Interviewer: The target is RNA polymerase subunit sigma-24 from Micrococcales.

Target sequence: MELTRDEVVESLFREHYEGLLRLSYCLLGDRCSAEDVVKEAFCSLQSHWSTLRDRTAPLGYLRVSVLNLSRSRIRTLVRERSRPGWLEPSPPPDTSVSVVDRDEAHRLVEAVRALPRRQCEVIVCRYFLELSEAETASLLGLSTGSVKRHARRARATLLTTLEETR

Starting minibinder: NPHGRRFRVRMSREQMLRVRREVQKALFFSFVAFLIAIGLDDALEAGDSEVVFTDEQIEVLRRILEAAGLPFEDVRRGMEELPQ

Computed backbone of the complex, before any changes:
């Protein structure tokens, strides 16, 4: 017997909400906006459940939704004059994996958010969502060569940031 | 290297993949874990059997593996300190 929509959605929320929240937070720099984006992504999954082509991969739907909603939210912020990604210092969202040095987590988030948008998205996909180069390319609408290039450039920038904070 | 001691660590591809999986769990919270992951990814992509880590990277890697219940001795056995 297949799982119901509500059972799958509840499982995804329990297991992936915090990861999706950190994804949106890295892109938006605002906790409230990130929470709204992730909630909206789950609502969208529920609304489109009957039309999903692959119900064994609803996490992919959520990740695409969060990225698209975050990008749309950035465009709205820019139209209202705020720079995308700008944020006064604040703690990151609480998660079950935030037991590590909080100061280090803040520095990493700030450094990732300071990257050019495509580099930031590639780093988040490749390293925080555990997507392959091919999966990242597919999700972001890039070639695998572009994914490699963005990752390499991002790494070089992040290495410089680490040396400055030692 | 002006940034301290460096170590060459020999690991099989299977070992690297296992270590990379555990390092993944710390990436969002540690620049050092992130650099470890990049080094492992570069070596895996190139088909290399060695990765060079700083002393700080080795210490963070040790903490990650011990938290996962994996013996750091498997990594230590493959370590060789590089000349300054």
């Amino acid at each position: 017997m297949e799982l119901t929509r509500d059972e799958v959605v509840e499982s995804l929320f329990r297991e992936h909400y915090e990861g999706l929240l950190r994804l949106s937070y890295c892109l938006l720099g605002d906790r409230c906006s990130a929470e709204d984006v992730v909630k909206e992504a789950f609502c969208s999954l529920q609304s489109h459940w009957s039309t999903l082509r692959d119900r064994t991969a609803p996490l992919g739907y959520l990740r695409v939704s969060v990225l698209n909603l975050s990008r749309s939210r950035i465009r709205t912020l820019v139209r209202e004059r705020s720079r995308p990604g700008w944020l006064e210092p604040s703690p990151p969202p609480d998660t079950s994996v935030s037991v590590v040095d909080r100061d280090e987590a803040h520095r990493l988030v700030e450094a990732v958010r300071a990257l050019p948008r495509r580099q930031c998205e590639v780093i988040v996909c490749r390293y925080f969502l555990e997507l392959s180069e091919a999966e990242t390319a597919s999700l972001l609408g890039l070639s695998t060569g572009s994914v490699k290039r963005h990752a390499r450039r991002a790494r070089a920038t992040l290495l410089t940031t680490l040396e400055e904070t030692r | 290297n002006p940034h301290g001691r460096r170590f060459r660590v020999r690991m099989s591809r299977e070992q690297m993949l296992r270590v990379r999986r555990e390092v993944q769990k710390a990436l969002f919270f540690s620049f050092v874990a992130f650099l470890i992951a990049i080094g492992l990814d570069d070596a895996l992509e190139a088909g290399d059997s060695e990765v060079v880590f700083t002393d700080e990277q080795i210490e963070v890697l040790r903490r990650i593996l011990e938290a996962a219940g994996l013996p750091f001795e498997d990594v230590r056995r493959g370590m060789e300190e590089l000349p300054q």

Designer: All structures and binding effects here are computed, not measured.

Interviewer: The first step is H3K, at a binder loop histidine with no steady target contact. Is it an improvement over the start?

Designer: No, predicted binding is on par. Lysine finds no steady partner either, and the start remains the incumbent, our best design so far.

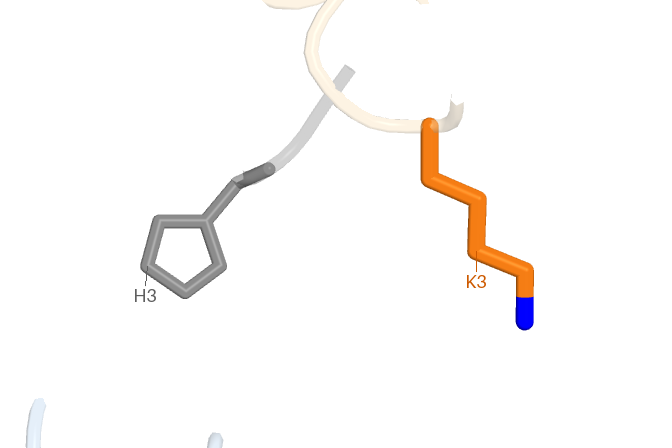
H3K, with the old side chain gray and the new one orange; target residues, otherwise blue, are too distant to appear. Each close-up shows one of several predicted models, with close polar atoms joined by dashes; a bond that most other predictions lack is treated as absent in the text.

Interviewer: F34, in binder helix 2, rests against target Y127 and L158. Is binding preserved in F34W?

Designer: No, it's predicted to be reduced. The tryptophan cannot be placed reliably, but its larger ring may not fit there.

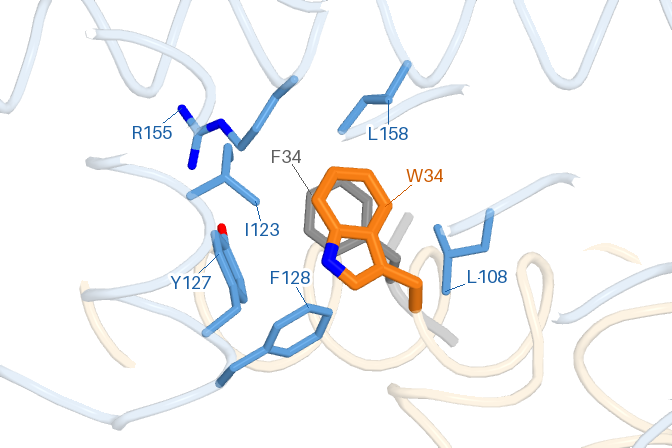
F34W among target L108, I123, Y127, F128, R155 and L158.

Interviewer: In a binder loop, F28 touches target R22 and F128, and S30 hydrogen-bonds to target E104. Is F28W+S30A deleterious?

Designer: Yes, the predictions say so, and the pose is uncertain. Either the added bulk or the lost hydroxyl could be responsible.

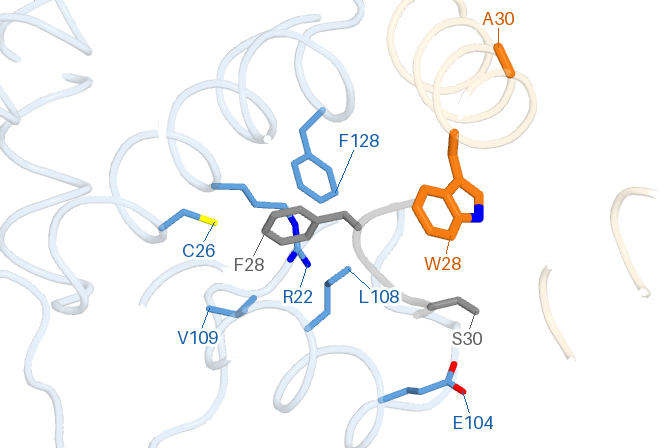
F28W+S30A laid onto the incumbent's pose, near target R22, E104 and F128.

Interviewer: I38, in helix 2, lies against target R155. Does I38Q improve on the incumbent?

Designer: No, it's a predicted step backward. There is no dependable pose, but a polar amide may be a poor substitute for nonpolar packing.

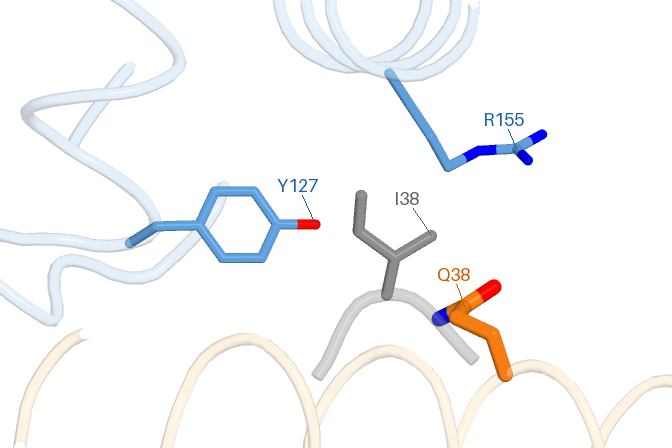
I38Q laid onto the incumbent's pose, beside target Y127 and R155.

Interviewer: Q24, in helix 1, hydrogen-bonds to the backbone of target Y127 and touches target E130. Is binding preserved in Q24I+I38Q?

Designer: No, computed binding is reduced, with the geometry unresolved. Isoleucine's side chain cannot make that bond, but I38Q is unfavorable alone, so the share due to Q24I is unclear.

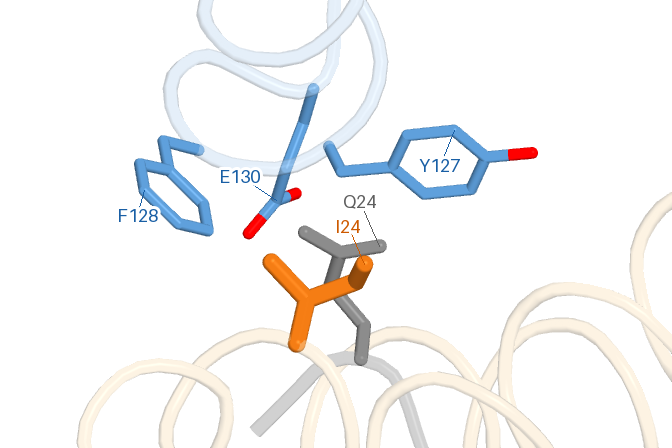
Q24I beside target Y127, F128 and E130.

Interviewer: D42, in helix 2, only grazes target R155. Is D42N deleterious?

Designer: No, it's predicted to be advantageous, and it enters the incumbent. N42 hydrogen-bonds to target R155. Binder I38 gains target L158 and L159, while binder L35 loses L159. A neutral amide may sit more easily than a carboxylate beside these leucines.

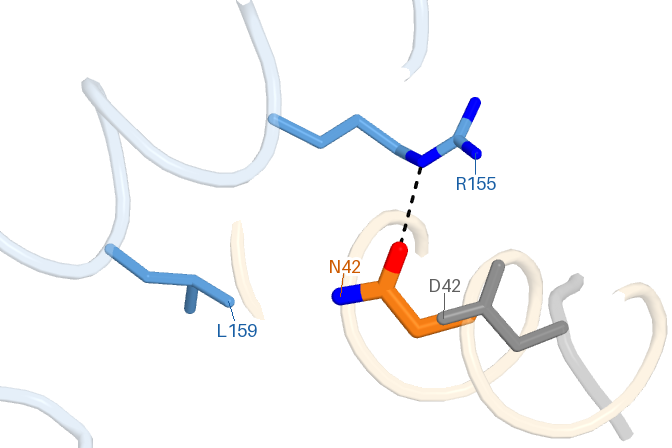
D42N with target R155 and L159.

Interviewer: L35, on the same helix, contacts target L162. Is L35R an improvement?

Designer: No, modelled binding falls. The arginine's placement is uncertain, but a charge probably suits this leucine-rich surface poorly.

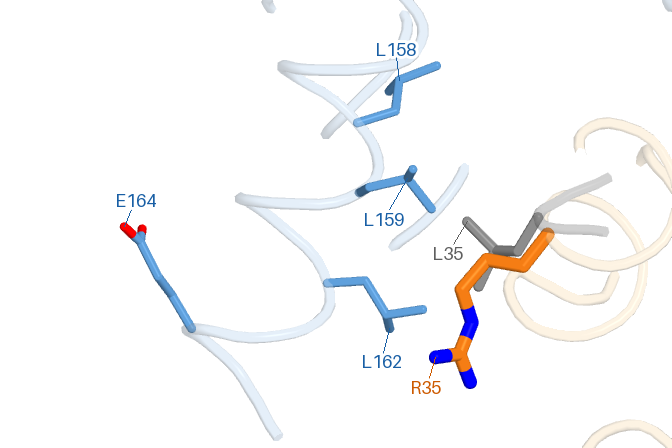
L35R near target L158, L159, L162 and E164.

Interviewer: R6, in the binder's first strand, has no lasting target contact. Is binding preserved in R6D?

Designer: No, it's predicted to be reduced. Aspartate has no lasting contact either, so the contacts don't explain the loss.

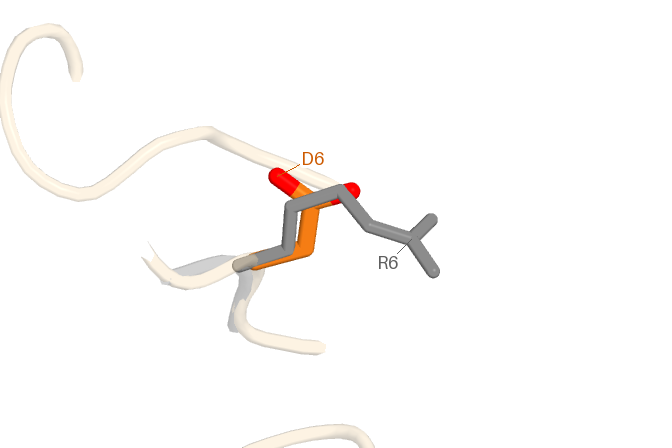
R6D, with no target residue close enough to draw.

Interviewer: Binder N42 hydrogen-bonds to target R155. Is N42H deleterious?

Designer: No, it's computed to be neutral. Histidine instead touches target A156 and L159, and the pose shifts. Binder F34, I38 and E45 gain contacts, while F31 loses some and Q24 loses its hydrogen bond. These changes may cancel out, and N42 stays.

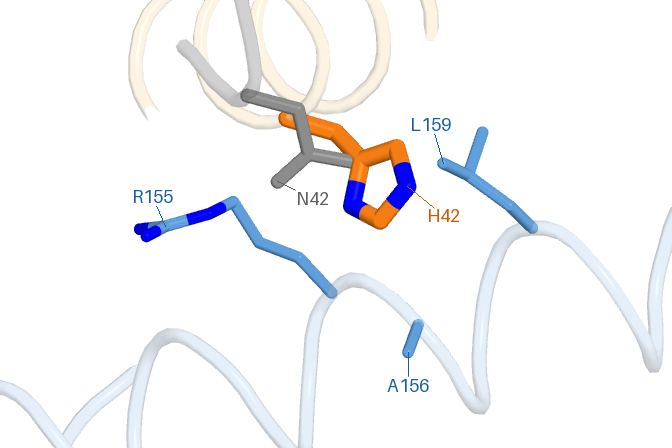
N42H with target R155, A156 and L159.

Interviewer: In helix 1, R20 brushes target Y127, while Q24 bonds to that residue's backbone and touches target E130. Does R20Y+Q24F improve on the incumbent?

Designer: No, it's a large step backward in predicted binding. No trustworthy pose emerges. Losing the amide or crowding in two rings could explain it, but neither replacement is isolated.

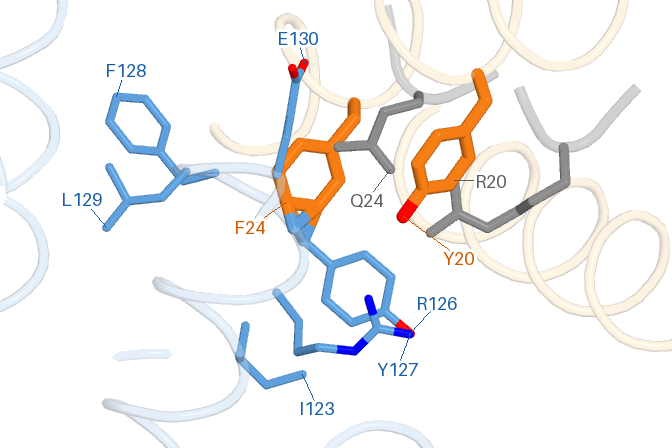
R20Y+Q24F near target R126, Y127, F128 and E130.

Interviewer: Binder F28 now leans on target F128. Is binding preserved in F28Y?

Designer: Yes, essentially preserved in the predictions. Tyrosine touches target R22 and F128 and hydrogen-bonds to the F128 backbone, perhaps only repaying the cost of taking its hydroxyl out of water. F28 stays.

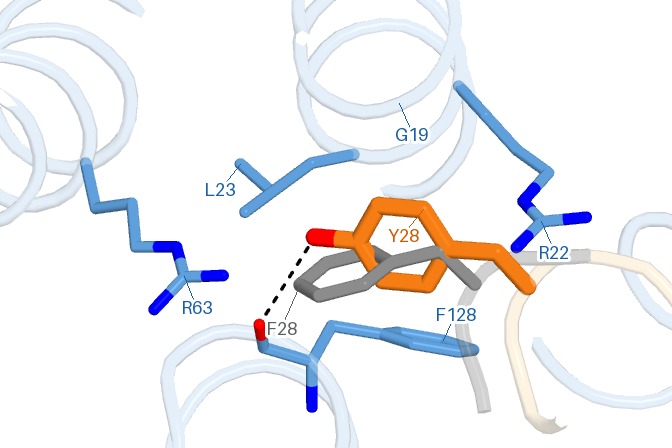
F28Y among target G19, R22, L23, R63 and F128.

Interviewer: G39, in helix 2, has no stable target contact. Is G39K deleterious?

Designer: No, it's modelled as advantageous and is carried forward. Lysine lies along target L159 and forms a salt bridge with target E163, so its hydrocarbon stem and charged tip both seem useful. Replacing glycine may also steady the helix. Elsewhere, binder I38 gains target Y127, and binder Q57 hydrogen-bonds to E163.

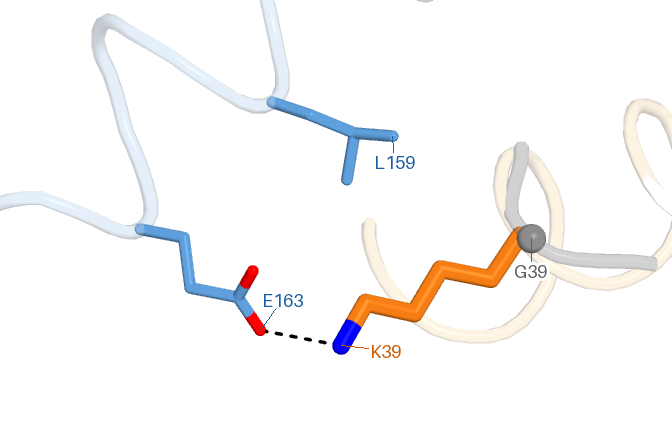
G39K with target L159 and E163.

Interviewer: In helix 2, F31 touches target E104, R107 and L162, and I38 touches target Y127, R155 and L159. Is F31R+I38A an improvement?

Designer: Yes, a predicted improvement, and both join the incumbent. R31 keeps those neighbors, adding a salt bridge to target E104 and a hydrogen bond to the L162 backbone, which may outweigh the like charge of target R107. A38 still reaches target R155 and L159. Binder F29 gains target C26 and V109, while binder F34 loses target F128. Neither replacement can be credited alone.

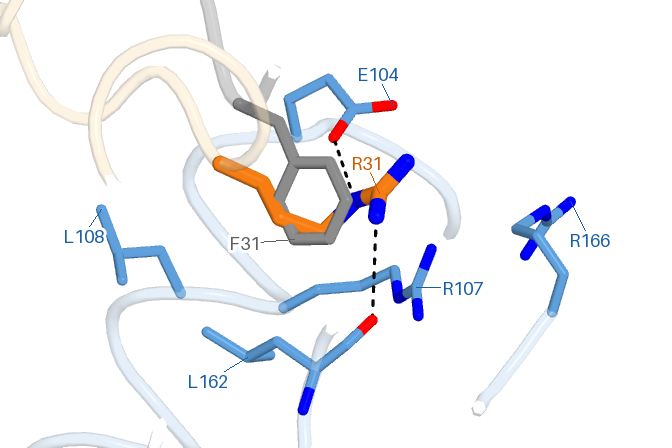
F31R among target E104, R107, L108, L162 and R166.

Interviewer: At the binder's N-terminus, N1 scarcely reaches target E164, and H3 has no steady partner. Is binding preserved in N1M+H3R?

Designer: Yes, computed binding is essentially unchanged, and neither is kept. Methionine touches target R166, while R3 stays unengaged. This end is probably too peripheral to matter much.

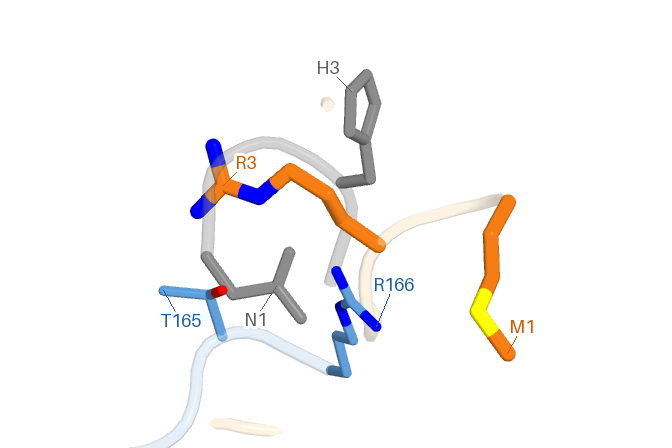
N1M+H3R near target T165 and R166.

Interviewer: Binder loop residue L27 sits against target Y127. Is L27H deleterious?

Designer: No, it's predicted to be neutral. Histidine keeps that contact and hydrogen-bonds to the Y127 backbone, possibly trading hydrophobic burial for a polar bond of similar worth. L27 stays.

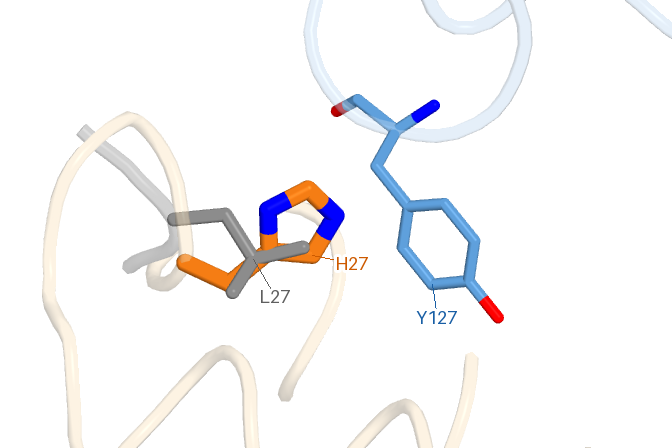
L27H beside target Y127.

Interviewer: Binder A38 nestles against target R155 and L159. Is A38Q an improvement?

Designer: No, predicted binding is far worse, with no reliable pose. Glutamine loses to both isoleucine and alanine, suggesting that this spot needs a nonpolar side chain.

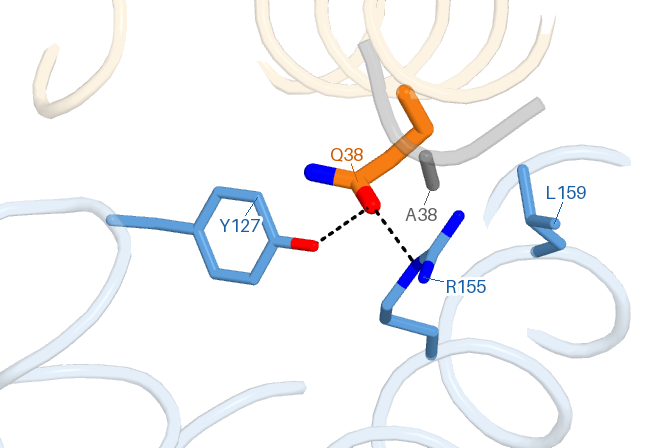
A38Q with target Y127, R155 and L159.

Interviewer: In this incumbent, F28 only skims target R22. Is binding preserved with F28Y here?

Designer: Yes, it's expected to be essentially preserved. Tyrosine rests on target R22 and hydrogen-bonds to target E18. Again the added bond seems to buy little, and F28 stays.

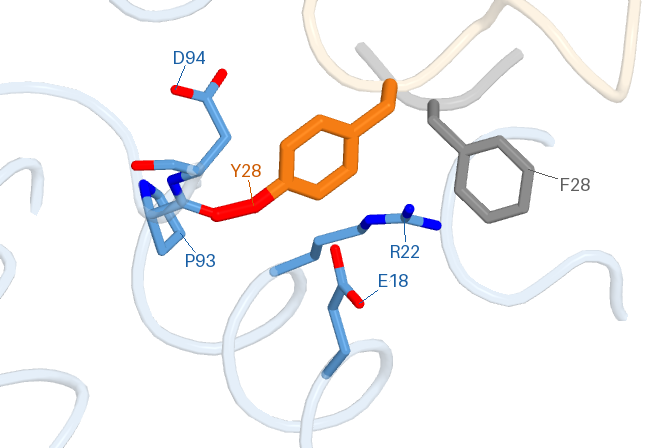
F28Y near target E18, R22, P93 and D94.

Interviewer: D41, in helix 2, touches target Y127 and R155 and hydrogen-bonds to the tyrosine. Is D41T deleterious?

Designer: Yes, deleterious in the predictions. Threonine retains only target R155. Binder Q24 also loses its hold on target Y127 and E130, and binder T54 loses target E163. The aspartate's bond may help position the wider interface.

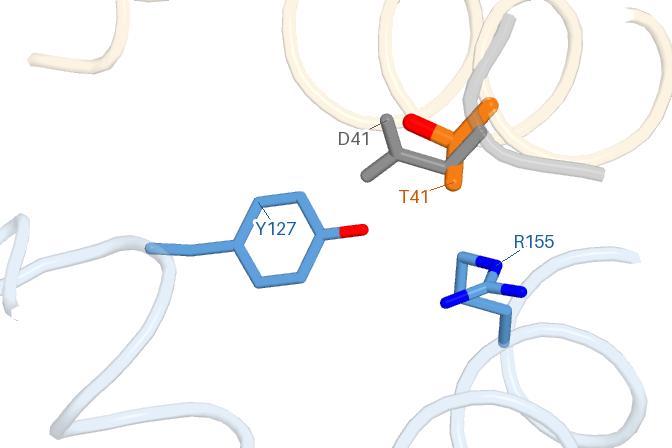
D41T with target Y127 and R155.

Interviewer: Which design ranks best overall?

Designer: The one carrying F31R+I38A+G39K+D42N. It is predicted to bind far better than the start, with a confidently modelled interface.

Its sequence: NPHGRRFRVRMSREQMLRVRREVQKALFFSRVAFLIAAKLDNALEAGDSEVVFTDEQIEVLRRILEAAGLPFEDVRRGMEELPQ

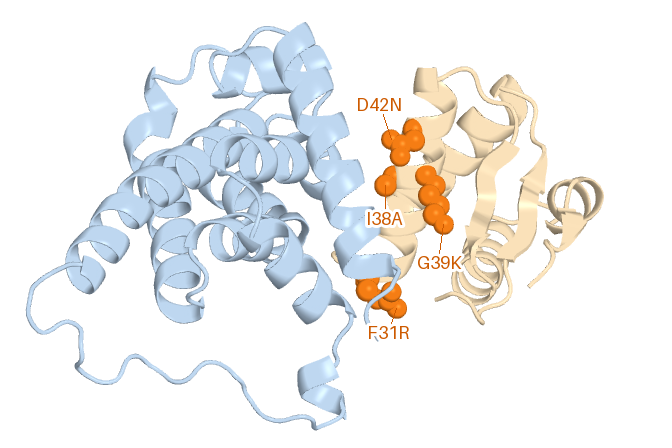
The final complex, with the target pale blue, the binder pale orange and the side chains of F31R+I38A+G39K+D42N as orange spheres.

Interviewer: What does this target want from a binder?

Designer: The predictions favor a helix 2 with a nonpolar center: phenylalanine at 34 against target Y127 and L158, leucine at 35 against target L159 and L162, and a nonpolar residue at 38, where alanine works alongside R31.

Around that center, they favor matched polar groups. Binder Q24 and D41 hydrogen-bond to target Y127, and binder N42 to target R155. Long, positive side chains at 39 and perhaps 31 combine packing with salt bridges to target E163 and E104, respectively.

They disfavor tryptophan at 34, arginine at 35, glutamine at 38, threonine at 41, the tested pairs that remove Q24 or S30 and, for unclear reasons, aspartate at 6. Extra hydrogen bonds from binder positions 27 and 28 leave predicted binding about the same.